# A minibinder against an Enterococcus ToxN/AbiQ family toxin

The surface covered by the binder consists of a helix rich in aromatic residues, a short helical stretch near the C-terminus, and loops that mix aliphatic and acidic side chains. It belongs to an Enterococcus ToxN/AbiQ family toxin from a type III toxin-antitoxin system.

Target sequence: MDRLQLFEIEPTYIDFLKQYDDKIPNHDYDTHDKLYCGVVLIINDLKYLVPLSSFNKRQATNLLIRDRTRNNRVIASLRFCFMIPVLDEVIKIKDFSEETDTNYVALLSKELRYCRTHANEIYAKALEVYSFGTDETHPQYINCCKFKVLE

Starting binder, 93 residues: SRKERSKRALEELKRENPELYKEVRKLKEELRRGENIEKVAKKFVKRIEKIGGMSKKTVFKYLFYIFPLILPRSAAIRLFALLFRLLSSSSSS

Co-folded model of the target and the binder:
């Protein structure tokens, strides 16, 4: 798989998918666009992207992103239960040069570097959570987006 | 029922945008006959561009509500994504 990137997803596409699955996160944050880490999984030519979140608690369906330079404090999480399938037509790579908030750019750079350093763990978690969200008998099934519905 | 909502939505589209209605009907029939979804998307874009006078915003305003009612789920989602790129690019071929 190609090297991990941060993506934006077209808001109209997110809204369209929400007609089928109300677990899909909103795309309109107050200060900054919603960002996703990907590509973490490919199913039938659909690429899965995982939302970045400030949610900082450990769950079976997430991975915490930590800052090694600040005593491994949690700075974000990847919430695989809310990962969504996309096509190239509705995504673009986040362009850091367009951001004027230098603290935000620094945060995003740390998050992206962490994701690339831990890529194998991220790929493994994506596949694991996909299995949770496609097995109706799994305890985590109810917490995941409806992956099969969105495909 | 979904069938009744689908019928009413198509009638409303026919009243409000008869040219787009016609193209949506062709697209649905092509899919029903088993045509390749990427080919169907490209043909739809070419026909919309040939008509002229329809903005991307206008087209997606209607497709957002129509596709879930008239198409199978996977086709609706895939077509919405494909058409978004093809209409945004504007350069047809």
């Amino acid at each position: 798989m190609d090297r991990l990137q941060l993506f934006e997803i077209e808001p109209t596409y997110i809204d369209f998918l929400k007609q089928y699955d109300d677990k899909i996160p909103n795309h309109d944050y107050d200060t900054h666009d919603k960002l996703y880490c990907g590509v973490v999984l490919i199913i039938n030519d659909l690429k899965y992207l995982v939302p970045l979140s400030s949610f900082n608690k450990r769950q079976a369906t997430n991975l915490l992103i930590r800052d090694r330079t600040r005593n491994n404090r949690v700075i974000a999480s990847l919430r695989f239960c809310f990962m969504i399938p996309v096509l190239d037509e509705v995504i673009k790579i986040k362009d850091f040069s367009e951001e004027t908030d230098t603290n935000y750019v620094a945060l995003l750079s740390k998050e992206l570097r962490y994701c690339r350093t831990h890529a194998n763990e991220i790929y493994a978690k994506a596949l694991e959570v996909y299995s949770f969200g496609t097995d109706e008998t799994h305890p985590q099934y109810i917490n995941c987006c409806k992956f099969k519905v969105l495909e | 029922s979904r069938k009744e909502r689908s019928k009413r939505a198509l009638e409303e589209l026919k009243r409000e945008n008869p040219e787009l209605y016609k193209e949506v009907r062709k697209l649905k029939e092509e899919l029903r006959r088993g045509e390749n979804i990427e080919k169907v998307a490209k043909k739809f874009v070419k026909r919309i561009e040939k008509i002229g006078g329809m903005s991307k915003k206008t087209v997606f305003k209607y497709l957002f509500y129509i596709f879930p009612l008239i198409l199978p789920r996977s086709a609706a989602i895939r077509l919405f994504a494909l058409l978004f790129r093809l209409l945004s690019s504007s350069s047809s071929s």

At the outset, binder helices 4 and 5 lie against the target helix running from Thr12 to Tyr20, and helix 5 also reaches target Val149, Leu150 and the loop around Glu89. All structures and outcomes here are computed rather than measured. Each candidate is made from, and compared with, the best design so far, called the reference.

## 1. Positions 68, 73 and 85

The binder receives alanine in place of Pro68, histidine in place of Arg73 and glutamate in place of Arg85. The original residues touch target Phe16, Tyr20 and Val149, and Glu89, respectively. Carrying these mutations, the binder forms a far weaker predicted interaction than the reference. No reliable binding arrangement emerges, so contacts cannot explain the loss.

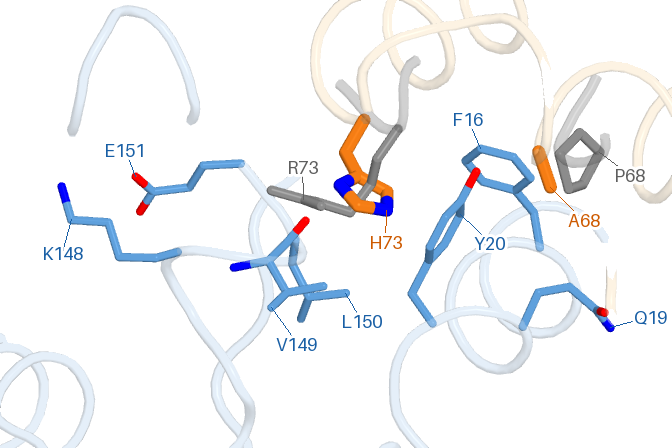
Histidine 73 and alanine 68 near target Phe16, Tyr20 and Val149, with old side chains gray, new ones orange and target residues blue. Here and below, any dashes link polar atoms that lie close in one sampled model; some don't hold up in repeat predictions, and the text doesn't count them.

## 2. Position 84

Leucine stands in place of binder Phe84, which rests on target Glu10 and Val90. The mutation leaves a far stronger predicted binder, which becomes the reference. Leu84 lies against target Thr12 and Tyr13, and binder Arg78 gains contact with target Leu87. The smaller hydrophobic side chain probably lets helix 5 seat more snugly.

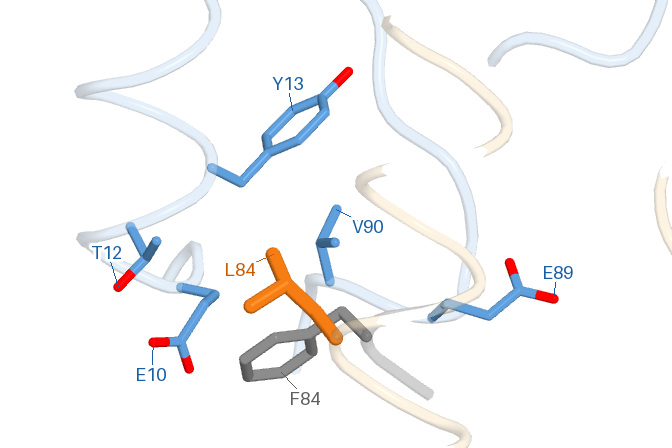
Leucine in place of Phe84, with target Glu10, Thr12, Tyr13 and Val90.

## 3. Positions 64, 81 and 84

The binder takes methionine in place of both Phe64 and Leu84, and arginine in place of Ala81. Phe64 covers target Asp15, Phe16 and Gln19; the other two share target Tyr13. When binding is modelled, this candidate binds far less strongly than the reference. The binder shifts, bringing its Met64 to target Thr12 and Tyr13 and its Met84 to target Leu87. Arginine may be too bulky for the alanine's space, though its effect is not isolated.

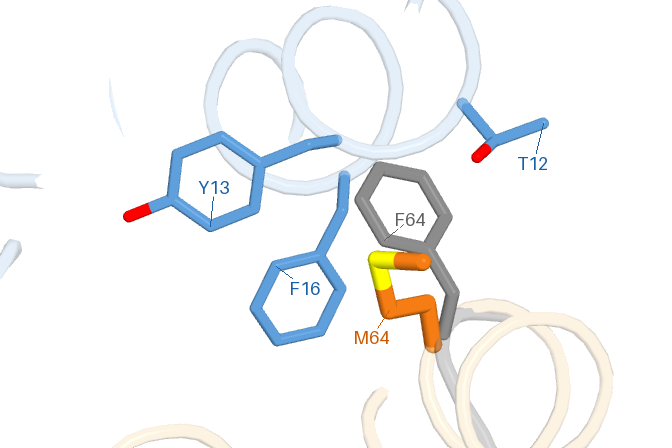
Methionine in place of Phe64 near target Thr12, Tyr13 and Phe16, with the old binder laid onto the new pose.

## 4. Position 26

Arginine stands in place of binder Lys26, a helix 2 residue without lasting target contact. The predicted interaction roughly matches that of the reference, which is retained. Arginine also stays off the target, presumably making the exchange immaterial.

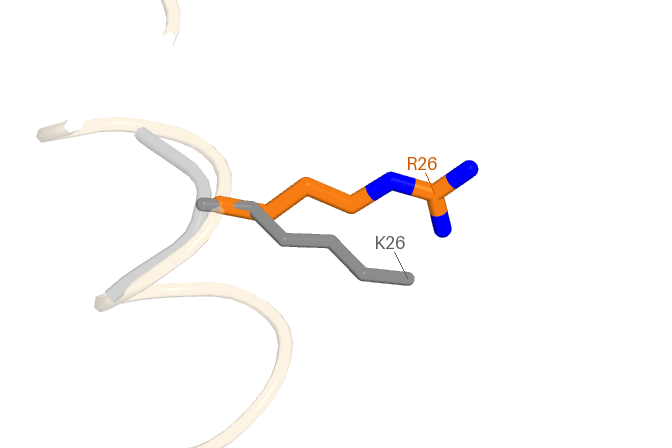
Arginine in place of Lys26, with no target residue close enough to draw.

## 5. Positions 2, 36 and 82

The binder receives glutamine in place of Arg2, glutamate in place of Asn36 and isoleucine in place of Leu82. Only Leu82 has a steady partner, target Glu89. These mutations yield a stronger predicted binder, and all are carried forward.

Binder Gln2 hydrogen-bonds to target Gln19, while Ile82 only grazes the target and Glu36 stays clear. Binder Ser74 and Arg78 gain hydrogen bonds to the target backbone at Glu151 and Asn44, respectively. The added bonds plausibly explain the gain, but no single mutation can be credited.

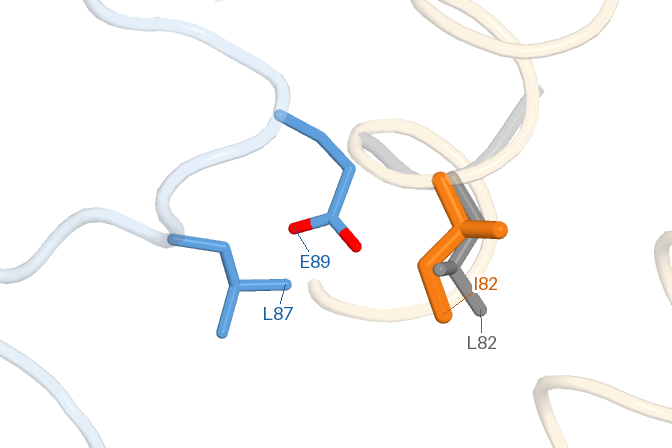
Isoleucine in place of Leu82, with target Leu87 and Glu89.

## 6. Positions 38 and 60

Arginine stands in place of binder Glu38, in helix 3, and isoleucine in place of Phe60, in helix 4. Neither original residue consistently touches the target. The candidate is predicted to bind more strongly and becomes the reference. Arg38 forms a salt bridge with target Glu89, Ile60 brushes target Thr12, and binder Ile82 settles onto target Leu87 and Glu89. Reversing a negative charge near an acidic loop is a likely contributor, although the mutations are not separated.

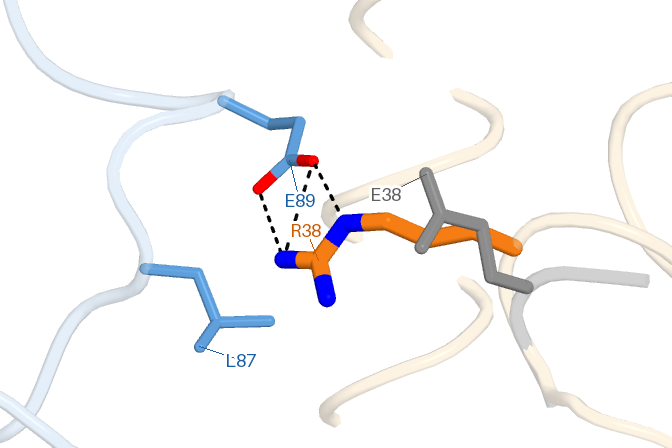
Arginine in place of Glu38, with target Leu87 and Glu89.

## 7. Positions 38 and 76

The binder takes tyrosine in place of Arg38, the partner of target Glu89, and phenylalanine in place of Ala76, which skims target Phe16 and Tyr20. Carrying both, it forms a far weaker predicted interaction than the reference. Its placement is uncertain, so lost charge pairing and crowding remain conjectures.

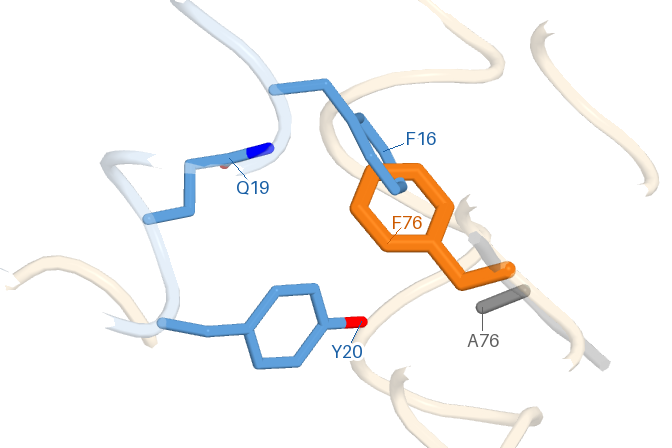
Phenylalanine in place of Ala76, laid onto the earlier pose beside target Phe16, Gln19 and Tyr20.

## 8. Position 10

Methionine stands in place of binder Leu10, in helix 1 and outside the interface. The mutation leaves an about equally good predicted binder and is not kept. Methionine likewise finds no steady target partner.

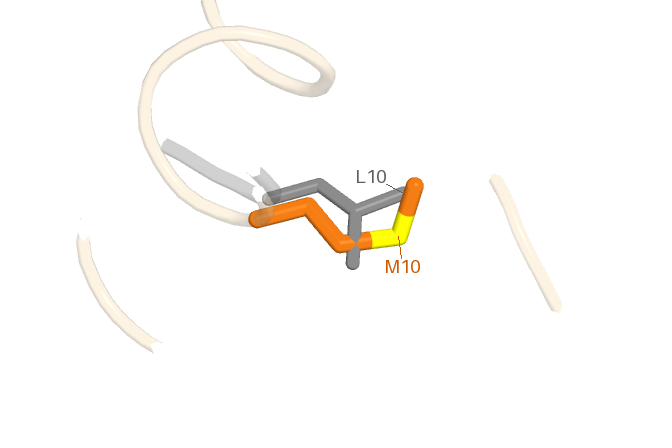
Methionine in place of Leu10, with no target residue in drawing range.

## 9. Positions 73, 76 and 85

The binder receives glutamate in place of Arg73, serine in place of Ala76 and valine in place of Arg85. Arg73 touches target Tyr20 and hydrogen-bonds to the Val149 backbone, Ala76 grazes the aromatic helix, and Arg85 meets target Glu89. In the model, this candidate binds far less strongly than the reference. Ser76 and Val85 both make contact, but Glu73 keeps only target Tyr20. Glutamate cannot donate arginine's hydrogen bond, which may explain part of the loss.

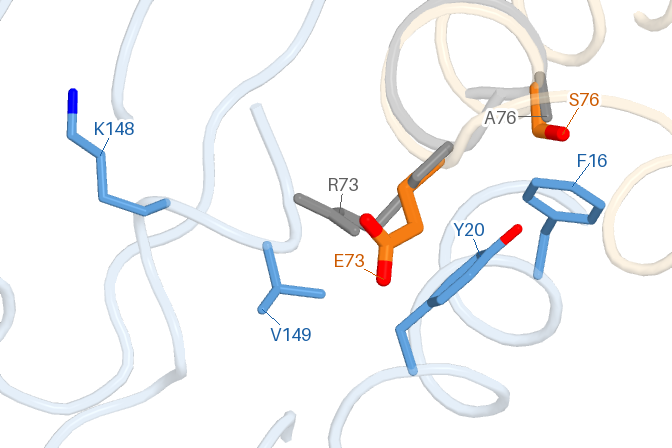
Glutamate 73 and serine 76, with target Phe16, Tyr20 and Val149.

## 10. Positions 77 and 80

Tyrosine stands in place of binder Ile77, and leucine in place of Phe80. Ile77 nestles among target Tyr13, Phe16, Leu17, Tyr20 and Leu150; Phe80 covers target Thr12 and Phe16. The computed interaction is far weaker than that of the reference. Tyr77 hydrogen-bonds to the target backbone at Leu150 and Glu151 but leaves Tyr20, while Leu80 loses target Thr12. The new bonds apparently cannot offset the altered packing.

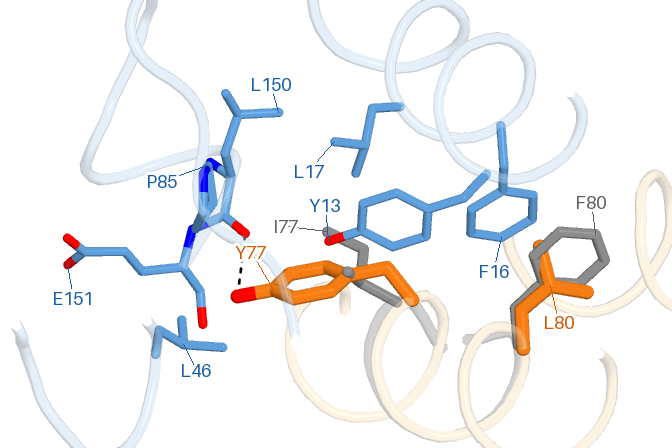
Tyrosine 77 and leucine 80, with target Tyr13, Phe16, Leu150 and Glu151.

## 11. Positions 2 and 77

Tyrosine again stands in place of binder Ile77 in its hydrophobic pocket, now with aspartate in place of Gln2, the partner of target Gln19. The pair leaves a weaker predicted binder. Asp2 loses the hydrogen bond, Tyr77 lacks contact with target Tyr13 and Leu150, and binder Arg73 loses its bond to target Val149. Tyrosine may fit poorly, though it is never tested alone.

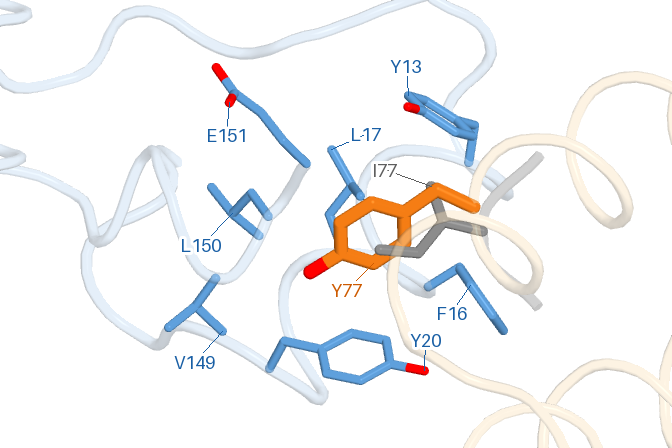
Tyrosine in place of Ile77, with target Phe16, Leu17 and Tyr20.

## 12. Positions 64, 74 and 77

The binder takes tyrosine in place of Phe64, aspartate in place of Ser74 and glutamine in place of Ile77. The originals engage the target's aromatic helix, Glu151 backbone and hydrophobic pocket, respectively. This candidate is expected to bind far less strongly than the reference. Tyr64 preserves the old contacts, but Asp74 loses its hydrogen bond and Gln77 loses all three aromatic partners. Polarity in the pocket and like charges near target Glu151 are plausible costs.

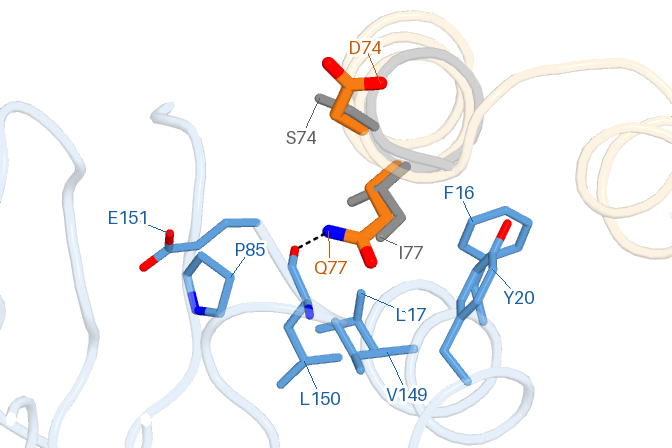
Glutamine 77 and aspartate 74, with target Leu17, Leu150 and Glu151.

## 13. Position 67

Leucine stands in place of binder Phe67, which leans on target Phe16. Carrying it, the binder forms a predicted interaction that about matches that of the reference, which stays. Leu67 scarcely reaches Phe16, suggesting that this contact is secondary.

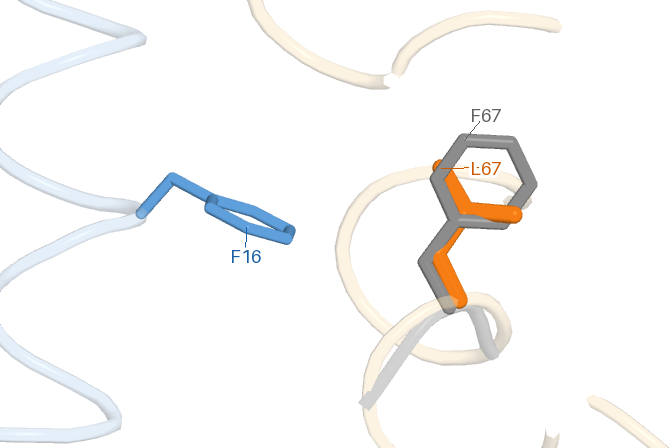
Leucine in place of Phe67, with target Phe16.

## 14. Position 77

Leucine stands in place of binder Ile77, the occupant of the hydrophobic pocket. The mutation leaves a comparable predicted binder and is not adopted. Leu77 touches target Phe16, Tyr20, Leu150 and Glu151, and its backbone hydrogen-bonds to target Tyr13. The pocket seems to accept different branching when size and hydrophobicity are conserved.

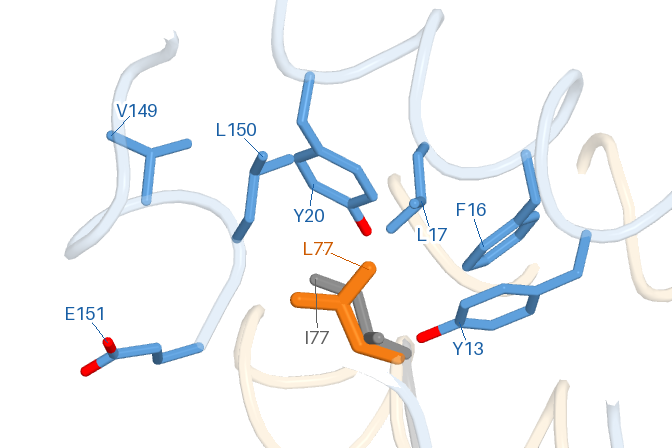
Leucine in place of Ile77, with target Tyr13, Phe16, Tyr20 and Leu150.

## 15. Positions 82 and 84

The binder receives lysine in place of Ile82, which touches target Leu87 and Glu89, and asparagine in place of Leu84, which touches target Glu10, Thr12 and Tyr13. As modelled, the candidate binds less strongly than the reference. Lys82 gains a salt bridge to target Glu89 while binder Arg38 loses its own, and Asn84 trades packing for a hydrogen bond to target Thr12. These exchanges probably fail to repay the lost hydrophobic contact.

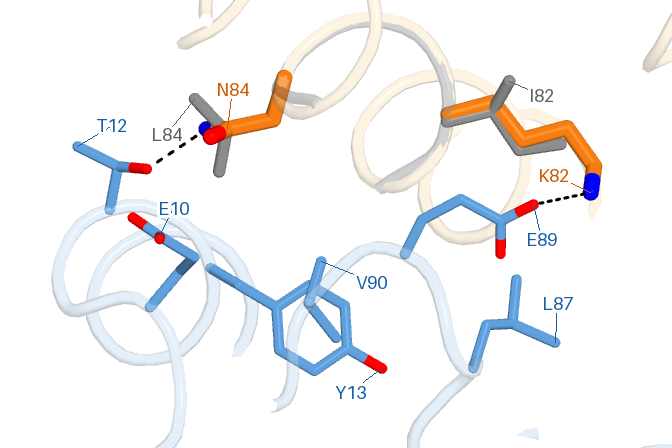
Asparagine 84 and lysine 82, with target Thr12, Tyr13, Leu87 and Glu89.

## 16. Positions 78 and 81

Methionine stands in place of binder Arg78, and asparagine in place of Ala81. Arg78 bonds to the target's Asn44 backbone and lies along its Leu46 and Leu87; Ala81 meets target Tyr13. The predicted interaction is far weaker than that of the reference. Asn81 touches more residues, but Met78 only grazes target Leu87, and binder Ser74 and Ile82 lose contacts. A lost anchor, crowding or both may unsettle helix 5.

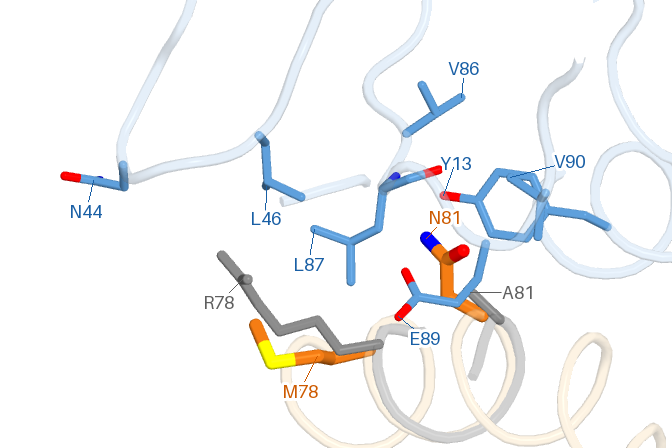
Asparagine 81 and methionine 78, with target Tyr13, Asn44, Leu46 and Leu87.

## 17. Positions 37 and 88

The binder takes histidine in place of Ile37 and leucine in place of Ser88, two residues without steady target partners. The mutations leave a similarly good predicted binder and are not retained. His37 stays clear, while Leu88 meets target Glu10, a peripheral contact that apparently adds little.

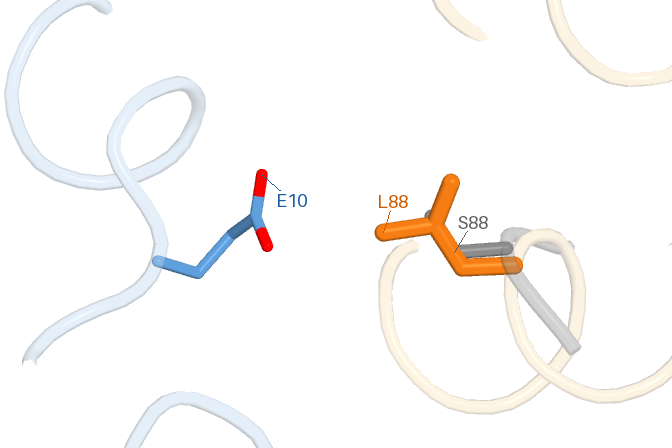
Leucine in place of Ser88, with target Glu10.

## 18. Positions 64 and 76

Threonine stands in place of binder Phe64, which spans target Asp15, Phe16 and Gln19, and isoleucine in place of Ala76, which skims target Phe16 and Tyr20. The candidate is predicted to bind far less strongly than the reference. Ile76 rests on target Phe16, but Thr64 makes only glancing contact, and the hydrogen bonds from binder positions 64 and 74 disappear. Loss of the broad aromatic ring probably contributes.

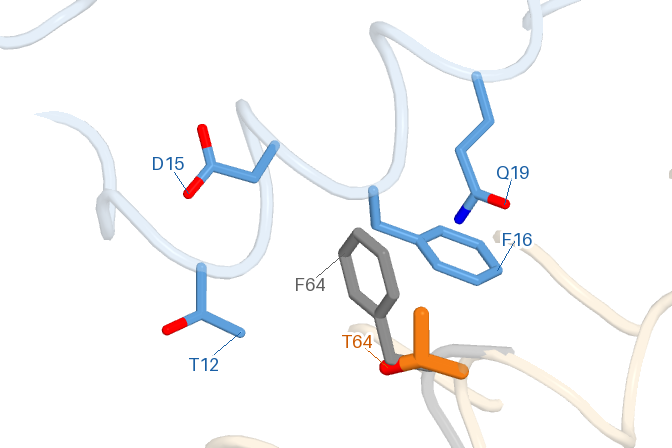
Threonine in place of Phe64, with target Asp15, Phe16 and Gln19.

## The final design and the target's preferences

Candidate 6 is the best overall, with far stronger predicted binding than the start. It carries Gln2, Glu36, Arg38, Ile60, Ile82 and Leu84.

Final sequence: SQKERSKRALEELKRENPELYKEVRKLKEELRRGEEIRKVAKKFVKRIEKIGGMSKKTVIKYLFYIFPLILPRSAAIRLFAILLRLLSSSSSS

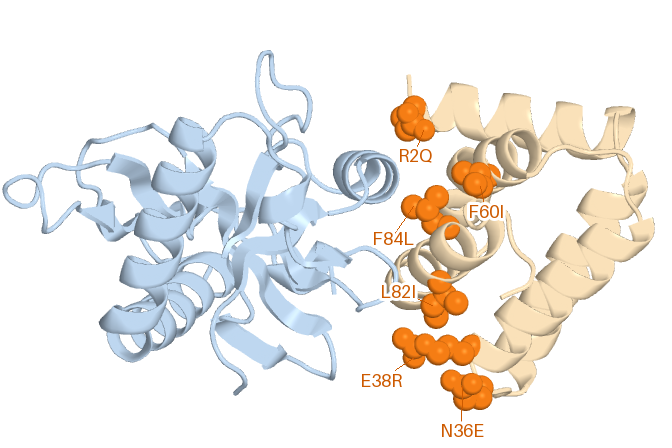
The final complex, with the target pale blue, the binder pale orange and side chains that differ from the start as orange spheres.

The predictions favor a closely fitted hydrophobic face against target Tyr13, Phe16 and Tyr20. On the binder, this means isoleucine or leucine at 77, aromatic rings at 64 and 80, alanines at 76 and 81, and leucine at 84, the one improvement traced to a single mutation. Position 67 tolerates leucine.

Around this core they favor polar anchors: binder Arg73, Ser74 and Arg78 bonding to the target backbone, Gln2 facing target Gln19, and Arg38 and Arg85 beside target Glu89. They disfavor polar residues at binder positions 77 and 84, added bulk at 76, 77 and 81, and acidic replacements for the anchors. Most of these preferences are inferred from combined mutations, so the overall pattern is firmer than any one assignment.